# Recognizing the cysteine site of a bacterial heavy metal transporter

A cysteine sits in a loop just before the first turn of a helix, in the Cys-x-x-Cys pattern typical of metal-binding domains. It marks the site addressed here on a bacterial heavy metal transporter, of which the sequence shown may be a single domain. The binder is a helical minibinder of 90 residues. All structures and binding effects described here come from computation, not from measurement.

Target sequence: MSNEGPHTASYLVDGMTCNGCVRSVTAALNRALPDLGVNVSLADGTVTVSGRHTPEQVAAAVEDAGFDYTGPAAG

Starting design: SPEDEKTLKEMFDILEKMKELAKKTPDGEGTPELLKYIEKLRSLAKKLSKELGEEMKEDIDDLEIVVRKEPKNKAIINIIANFMETILNQ

The two are predicted to dock like this:
């Protein structure tokens, strides 16, 4: 029985209001999580990370960019 | 062009002043001064060649949205830094 989850997880981010905000969060995540896939969705208010990471790393990067990390997204 | 390079240098200098203001004022307190700097950036962007000016206008629009809506200076500082990087890559 496999208990492997996907290495992809999504997180909620408040305060992203424009493409400049998306670029800032993306840059912060790329600095914190080099070599991982990062996708930031303005419409959904989410960041999606592919690869091994911790939610704390995502939270720190989001807060460092100046936005609010509000927890894992559903799924 | 040499004219665009001079204008981009002036915009970069303004962005540096905006970043320093955001670093040393409490969140939300620098908004009137930051908006005055944004007005200067828009005036300078009009001096750029048409295609470059339109590209800079998009960055200026994003910066204005954040300054008017985002209370956290960290977000403003990071967006300014990205704008400065865009200028350096021209």
């Amino acid at each position: 029985m496999s208990n492997e989850g996907p290495h992809t997880a999504s997180y909620l981010v408040d305060g992203m209001t424009c493409n400049g905000c998306v670029r800032s969060v993306t840059a912060a995540l790329n600095r914190a999580l080099p070599d991982l896939g990062v996708n930031v969705s303005l419409a959904d208010g989410t960041v999606t990370v592919s690869g091994r990471h911790t939610p704390e790393q995502v939270a720190a990067a989001v807060e460092d960019a100046g936005f609010d990390y509000t927890g894992p997204a559903a799924g | 062009s040499p004219e665009d390079e001079k204008t981009l240098k002036e915009m970069f200098d303004i962005l540096e002043k905006m970043k320093e203001l955001a670093k040393k004022t409490p969140d939300g307190e620098g908004t009137p001064e930051l908006l005055k700097y944004i007005e200067k950036l828009r005036s300078l962007a009009k001096k750029l060649s048409k295609e470059l000016g339109e590209e800079m206008k998009e960055d200026i629009d994003d910066l204005e949205i954040v300054v008017r809506k985002e209370p956290k200076n960290k977000a403003i500082i990071n967006i300014i830094a990205n704008f400065m990087e865009t200028i350096l890559n021209q």

The binder's third and fourth helices and their connecting loop face the target. They meet the stretch around the target's Cys18 and Cys21, and a second patch running from the end of a helix at Asp64 to a strand at Asp68. Each round is made from, and compared with, the best design so far, called the working design.

## Round 1: K17E

With K17E, predicted binding is about the same. The binder's Lys17 lies in the first helix and has no steady contact with the target, so little effect from reversing its charge is plausible, although the variant's placement is uncertain. The starting sequence remains the working design.

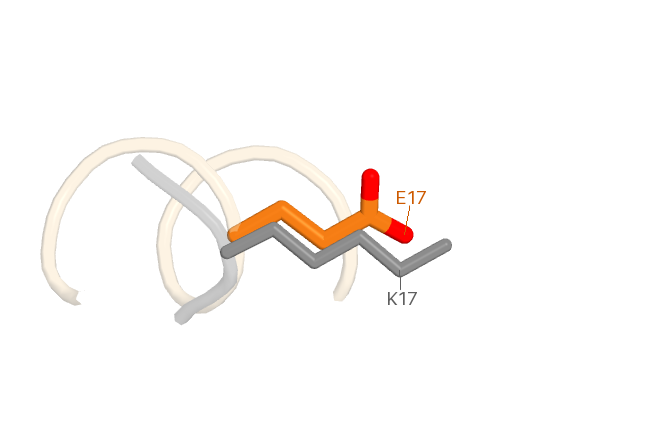
K17E, with no target residue near enough to draw; in close-ups the old side chain is gray, the new one orange and target residues blue. Here and below, any dashes link polar atoms that lie close in one sampled model; only those that persist from model to model count as bonds in the text.

## Round 2: A22L

A22L makes predicted binding weaker and is dropped. The binder's Ala22, also in the first helix, has no lasting hold on the target, and the variant cannot be placed reliably. Contacts do not explain the loss, though a larger side chain might disturb the binder's own packing.

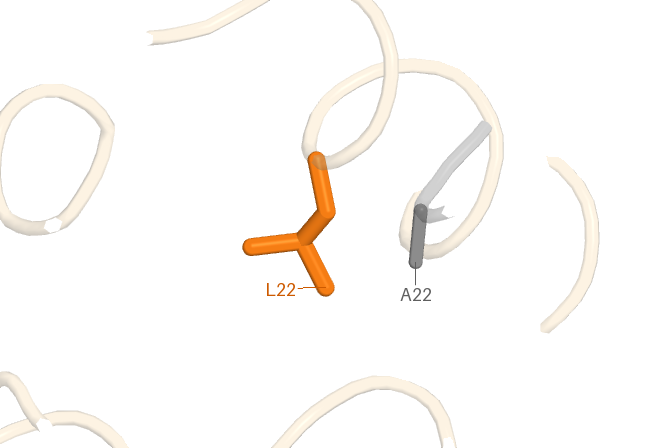
A22L, with no target residue close enough to draw.

## Round 3: D62P

Predicted binding is weaker after D62P. From the third helix, the binder's Asp62 lies against the target's Cys18 and Gly20, hydrogen bonds to the Gly20 backbone and forms a salt bridge with Arg23. Backbone NH groups at the start of a helix are natural partners for a carboxylate. Proline lacks that group and may also bend the binder's helix. No dependable arrangement emerges, and aspartate stays.

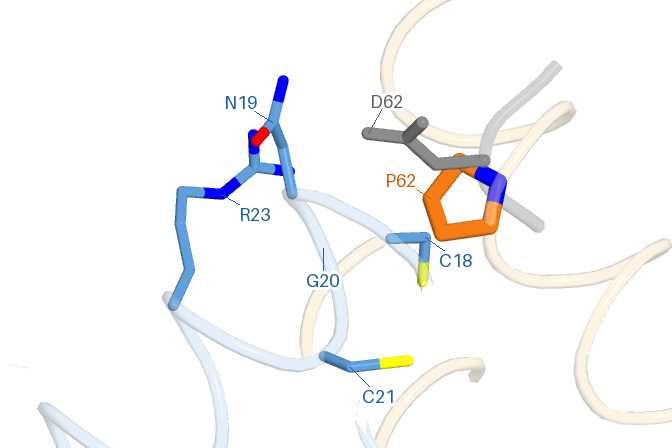
D62P beside the target's Cys18, Gly20 and Arg23.

## Round 4: N78L + I79M

The pair N78L + I79M gives weaker predicted binding and is discarded. In the binder's fourth helix, Asn78 hydrogen bonds to the backbone of the target's Asp64 and Ala65, while Ile79 rests on Gly20 and Cys21. Leucine's side chain cannot make those bonds, and methionine is longer and more flexible than isoleucine. The variant's position is uncertain, and either substitution could be responsible.

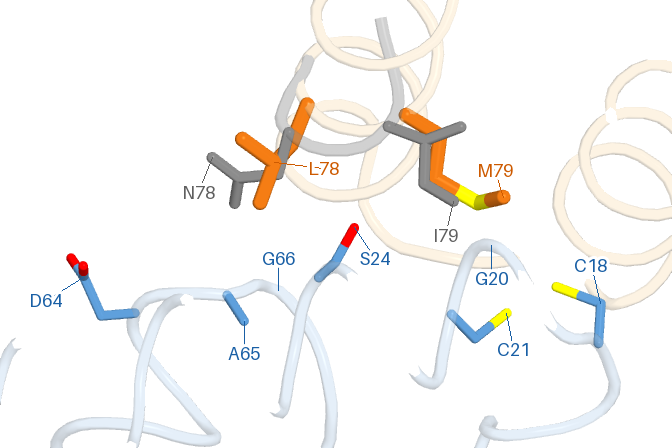
N78L + I79M with the target's Gly20, Cys21, Asp64 and Ala65.

## Round 5: D62K

D62K leads to weaker predicted binding, with no trustworthy model of the complex. Lysine would bring a positive charge to the target's Arg23 and could not accept a hydrogen bond from the Gly20 backbone. Losing the carboxylate is the likely cost, and the binder keeps Asp62.

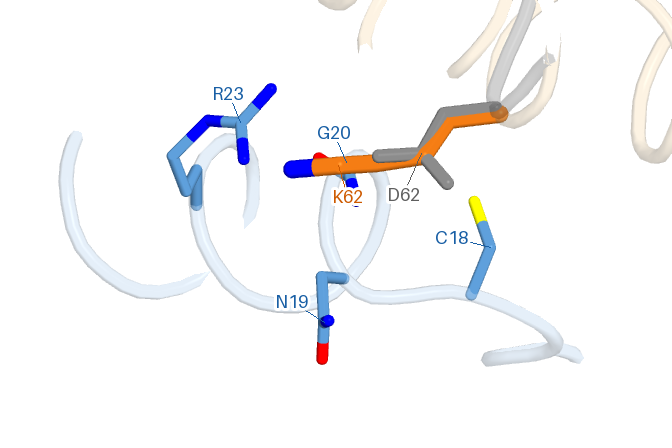
D62K, overlaid on the earlier design's pose, near the target's Gly20 and Arg23.

## Round 6: K74H

For K74H, predicted binding comes out weaker. The binder's Lys74, in the fourth helix, lies across the target's Gly66, near the acidic Glu63 and Asp64. Histidine is shorter and mostly neutral, which may suit this surface less well, but the variant's placement is too uncertain to tell. Lysine is retained.

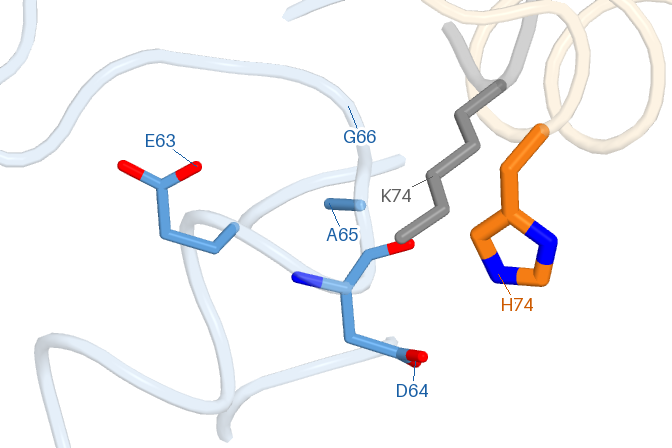
K74H next to the target's Glu63, Asp64 and Gly66.

## Round 7: A75W

A75W is set aside with weaker predicted binding. The binder's Ala75 fits against the target's Gly66 and Phe67, where a methyl group lets the fourth helix approach closely. The variant finds no reliable fit, probably because there is no room for an indole ring.

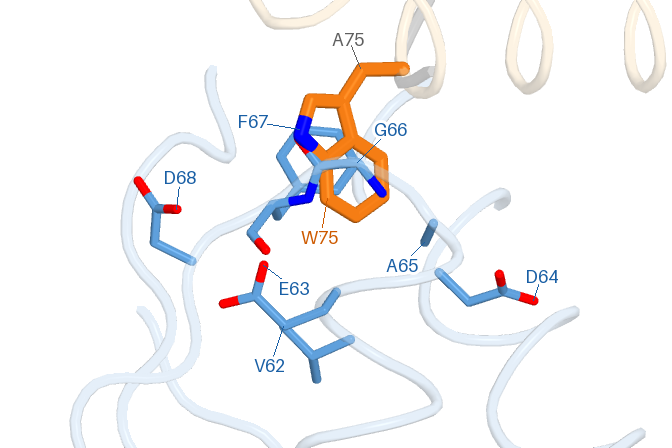
A75W, laid onto the earlier design's pose, by the target's Gly66 and Phe67.

## Round 8: E70R

With E70R, predicted binding is stronger. In the binder's loop, Glu70 only grazes the target's Gly15 and Gly66. Arginine settles against Gly15 and forms a salt bridge with the target's Asp68, which already pairs with the binder's Lys72. Trading a negative charge near that aspartate for a long, positive side chain plausibly explains the gain. This variant becomes the working design.

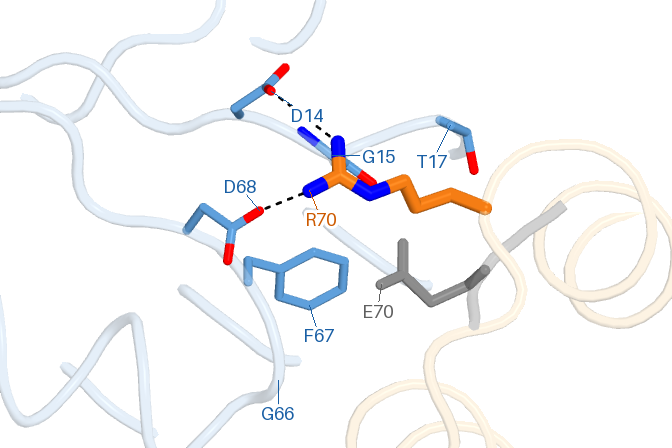
E70R with the target's Gly15, Gly66 and Asp68.

## Round 9: D62Y + I65F + R70S + N78R

Together, D62Y + I65F + R70S + N78R make predicted binding far weaker. The binder gives up the Asp62 carboxylate, the Arg70 salt bridge and the Asn78 amide that bonds to the target's backbone. An aromatic ring also replaces its Ile65, which lies against the target's Thr17 and Cys18. The complex cannot be modelled with confidence, and the loss cannot be assigned to one substitution. None is kept.

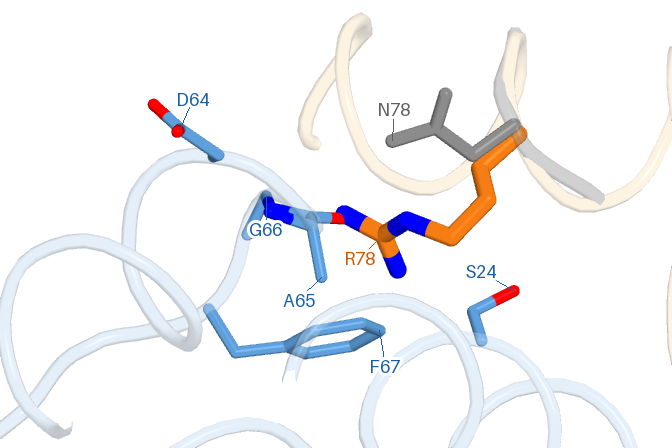
N78R, superimposed on the earlier design's pose, near the target's Asp64 and Ala65.

## Round 10: I79V

Predicted binding turns weaker with I79V. The binder's Ile79 covers the target's Gly20 and Cys21, whereas valine, one carbon smaller, just brushes these residues and Ser24. Glycine has no side chain to fill the gap, so looser packing is the likely cause in this setting. The working design keeps isoleucine.

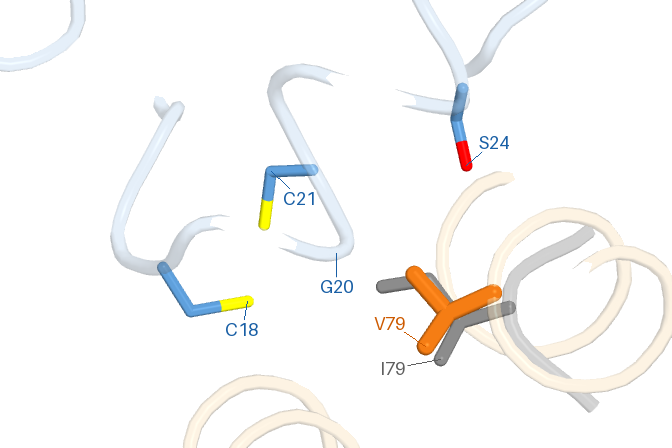
I79V facing the target's Gly20, Cys21 and Ser24.

## Round 11: R70K

R70K yields weaker predicted binding and is not adopted. Lysine preserves the charge, but the variant has no well-defined position on the target. Arginine's longer reach and flat guanidinium group may be what let it both lie on the target's Gly15 and pair with Asp68.

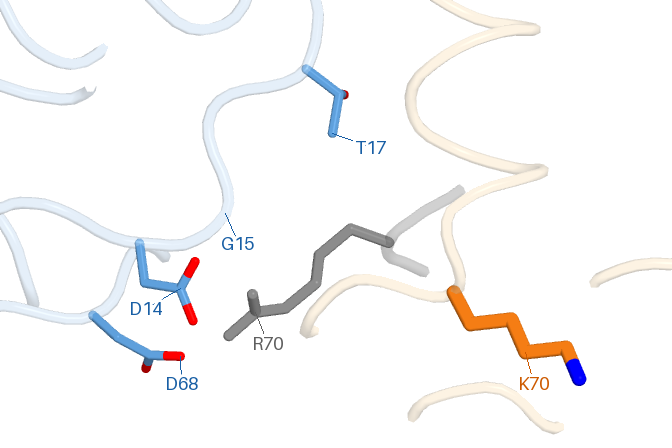
R70K, placed on the earlier design's pose, near the target's Gly15 and Asp68.

## Round 12: D59R + V66M

Under D59R + V66M, predicted binding is weaker. Both positions are in the binder's third helix. Asp59 forms a salt bridge with the target's Arg23, and arginine puts a like charge there instead. Val66 hardly reaches the target's Thr17 and Cys21, while methionine extends onto Cys18, Cys21 and Phe67. The binder's Asn82 also loses its hydrogen bond to the target's Ser24. The added packing brings no net gain, and the pair is dropped.

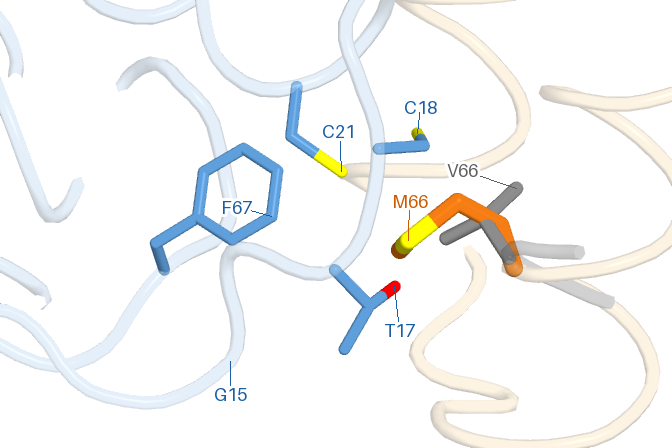
V66M with the target's Cys18, Cys21 and Phe67.

## Round 13: D59R + N82V

D59R + N82V makes predicted binding far stronger, and the variant becomes the working design. The binder's Arg59 again brings a like charge to the target's Arg23, but now also packs against it, as arginines can. In the fourth helix, Val82 gives up the asparagine's hydrogen bond to the target's Ser24 and lightly touches Arg23, Ser24 and Ala27. The binder's Asp62 gains contact with the target's Asn19.

Since D59R also appears in round 12, its partner substitution evidently matters. Valine may be easier to bury than asparagine and may favor the helix more, but it is not tested alone, and the contacts hardly explain so large a gain.

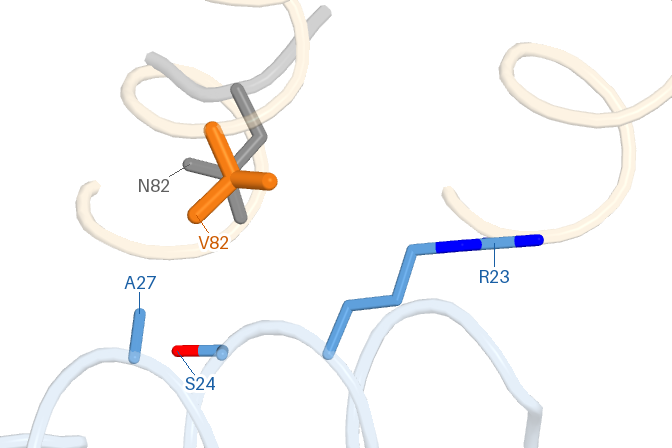
N82V beside the target's Arg23, Ser24 and Ala27.

## Round 14: L52D + R59F + A81D + T86R

Predicted binding is far weaker for L52D + R59F + A81D + T86R, and the set is discarded. Phe59 still packs against the target's Arg23, without the like charge. The binder's positions 52, 81 and 86 make no steady target contact before or after, so the interface offers little explanation. Aspartate is a poor helix former, and placing it in the third and fourth helices may destabilize the binder.

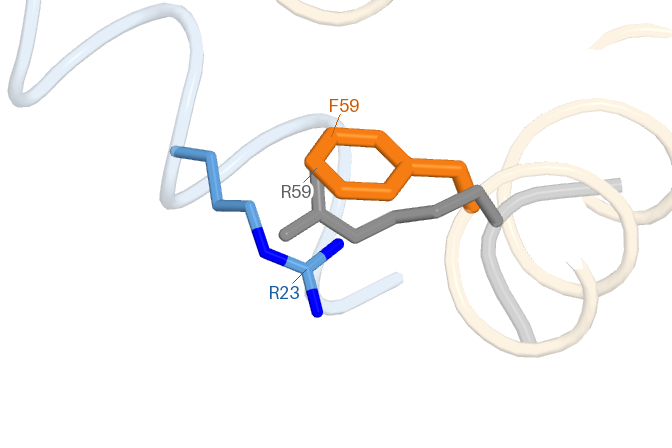
R59F with the target's Arg23.

## Round 15: D62H + K74R

The combination D62H + K74R gives far weaker predicted binding. Histidine cannot reproduce the salt bridge from the binder's Asp62 to the target's Arg23. Arginine keeps the charge of the binder's Lys74, which now lies on the target's Asp64 and Gly66, but changes its shape. No credible arrangement results. Earlier rounds cast suspicion on position 62, although the effects are not separated, and neither substitution is kept.

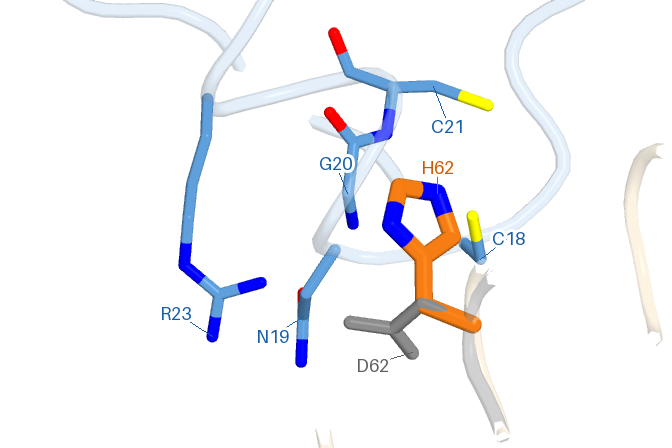
D62H, overlaid on the earlier design's pose, near the target's Cys18, Gly20 and Arg23.

## Round 16: E29G

After E29G, predicted binding is weaker. Position 29, in the binder's second helix, has no steady target contact with either residue. Yet the binder's Arg70 loses a hydrogen bond that it makes in the working design to the backbone of the target's Gly66. Glycine may loosen the fold and so act at a distance. Glutamate stays.

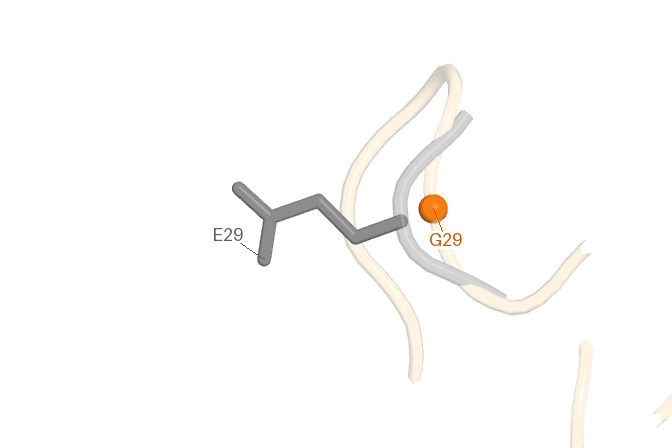
E29G, with no target residue within drawing range.

## Round 17: V66M + P71M + K72R + I79V

With V66M + P71M + K72R + I79V, predicted binding is stronger, and all are carried into the working design. The binder's Met66 packs against the target's Cys18 and Cys21, which valine only skims. In the loop, Met71 reaches the target's Thr17 and Phe67, where proline has no steady contact. Arg72 keeps the salt bridge to the target's Asp68 and adds a hydrogen bond to the Gly66 backbone. Val79 stays on the target's Gly20 but lets go of Cys21.

Neighboring contacts shift too. The binder's Lys69 now lies against the target's Thr17, and its Lys74 bonds to the backbone of the target's Glu63. The binder's Arg70 loses its contacts with Gly15, Gly66 and Asp68.

V66M and I79V each appeared earlier in a variant with weaker predicted binding. Here Met66 may cover the cysteine that the smaller Val79 leaves, while Arg72 may take over from Arg70. The gain belongs to the set as a whole.

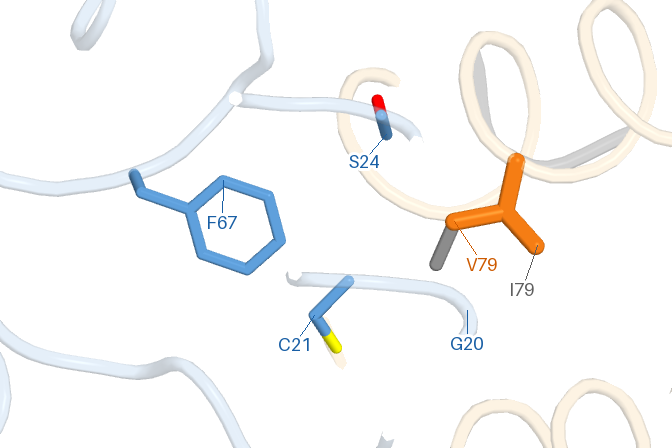
I79V with the target's Gly20, Cys21, Ser24 and Phe67.

## Round 18: D62Y + M71N

D62Y + M71N leaves predicted binding far weaker. Tyrosine puts a bulky, neutral ring where the binder's Asp62 meets the target's Gly20 backbone and Arg23. Asparagine is shorter and more polar than the binder's Met71, which packs against the target's Thr17 and Phe67. Either could contribute, the variant cannot be positioned reliably, and both are dropped.

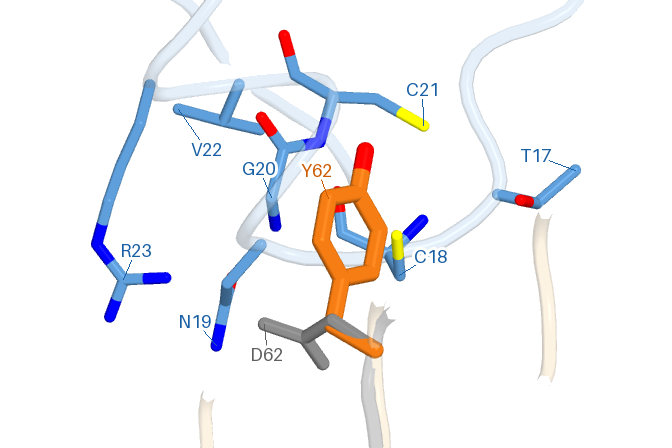
D62Y, laid onto the earlier design's pose, near the target's Cys18, Gly20 and Arg23.

## The final design

The best design overall comes from round 17 and carries D59R + V66M + E70R + P71M + K72R + I79V + N82V. Its predicted binding is far stronger than that of the starting design, and its interface is modelled with confidence.

Final sequence: SPEDEKTLKEMFDILEKMKELAKKTPDGEGTPELLKYIEKLRSLAKKLSKELGEEMKERIDDLEIMVRKRMRNKAIINVIAVFMETILNQ

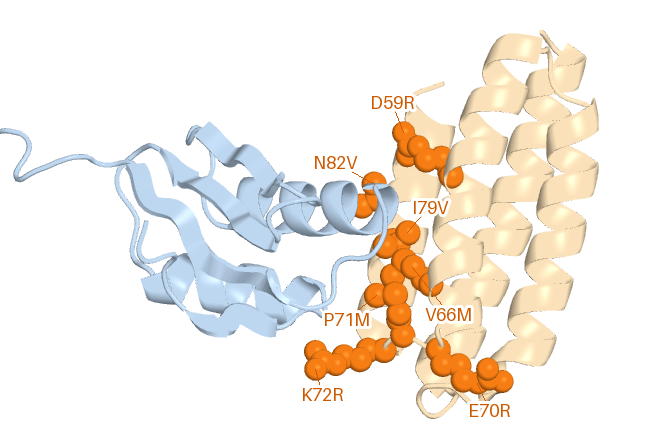
The whole final complex, with the target pale blue, the binder pale orange and side chains that differ from the start as orange spheres.

## What this target wants from a binder

The predictions favor an aspartate at binder position 62, where it meets the target's Gly20 backbone and Arg23. Every variant that replaces it has weaker predicted binding. Around the target's cysteines and Phe67, they favor nonpolar side chains of matched size: Met66, Met71 and Val79 as a group, or isoleucine at 79 while position 66 is valine. A small residue at 75 suits the close approach to the target's Gly66.

On the acidic side, the predictions favor an arginine in the binder's loop that reaches the target's Asp68, first from position 70 and finally from 72. They also support keeping Lys74 and Asn78, which bond to the target's backbone from Glu63 to Ala65, though Asn78 is only replaced alongside other residues. Near the target's Arg23 and Ser24, Arg59 and Val82 are favored as a pair despite the like charge.

The substitutions to avoid, on these predictions, are those that remove the carboxylate at 62, add bulk at 75, put histidine at 74 or shrink 79 on its own. Changes away from the interface also deserve care, since leucine at 22 and glycine at 29 each weaken predicted binding.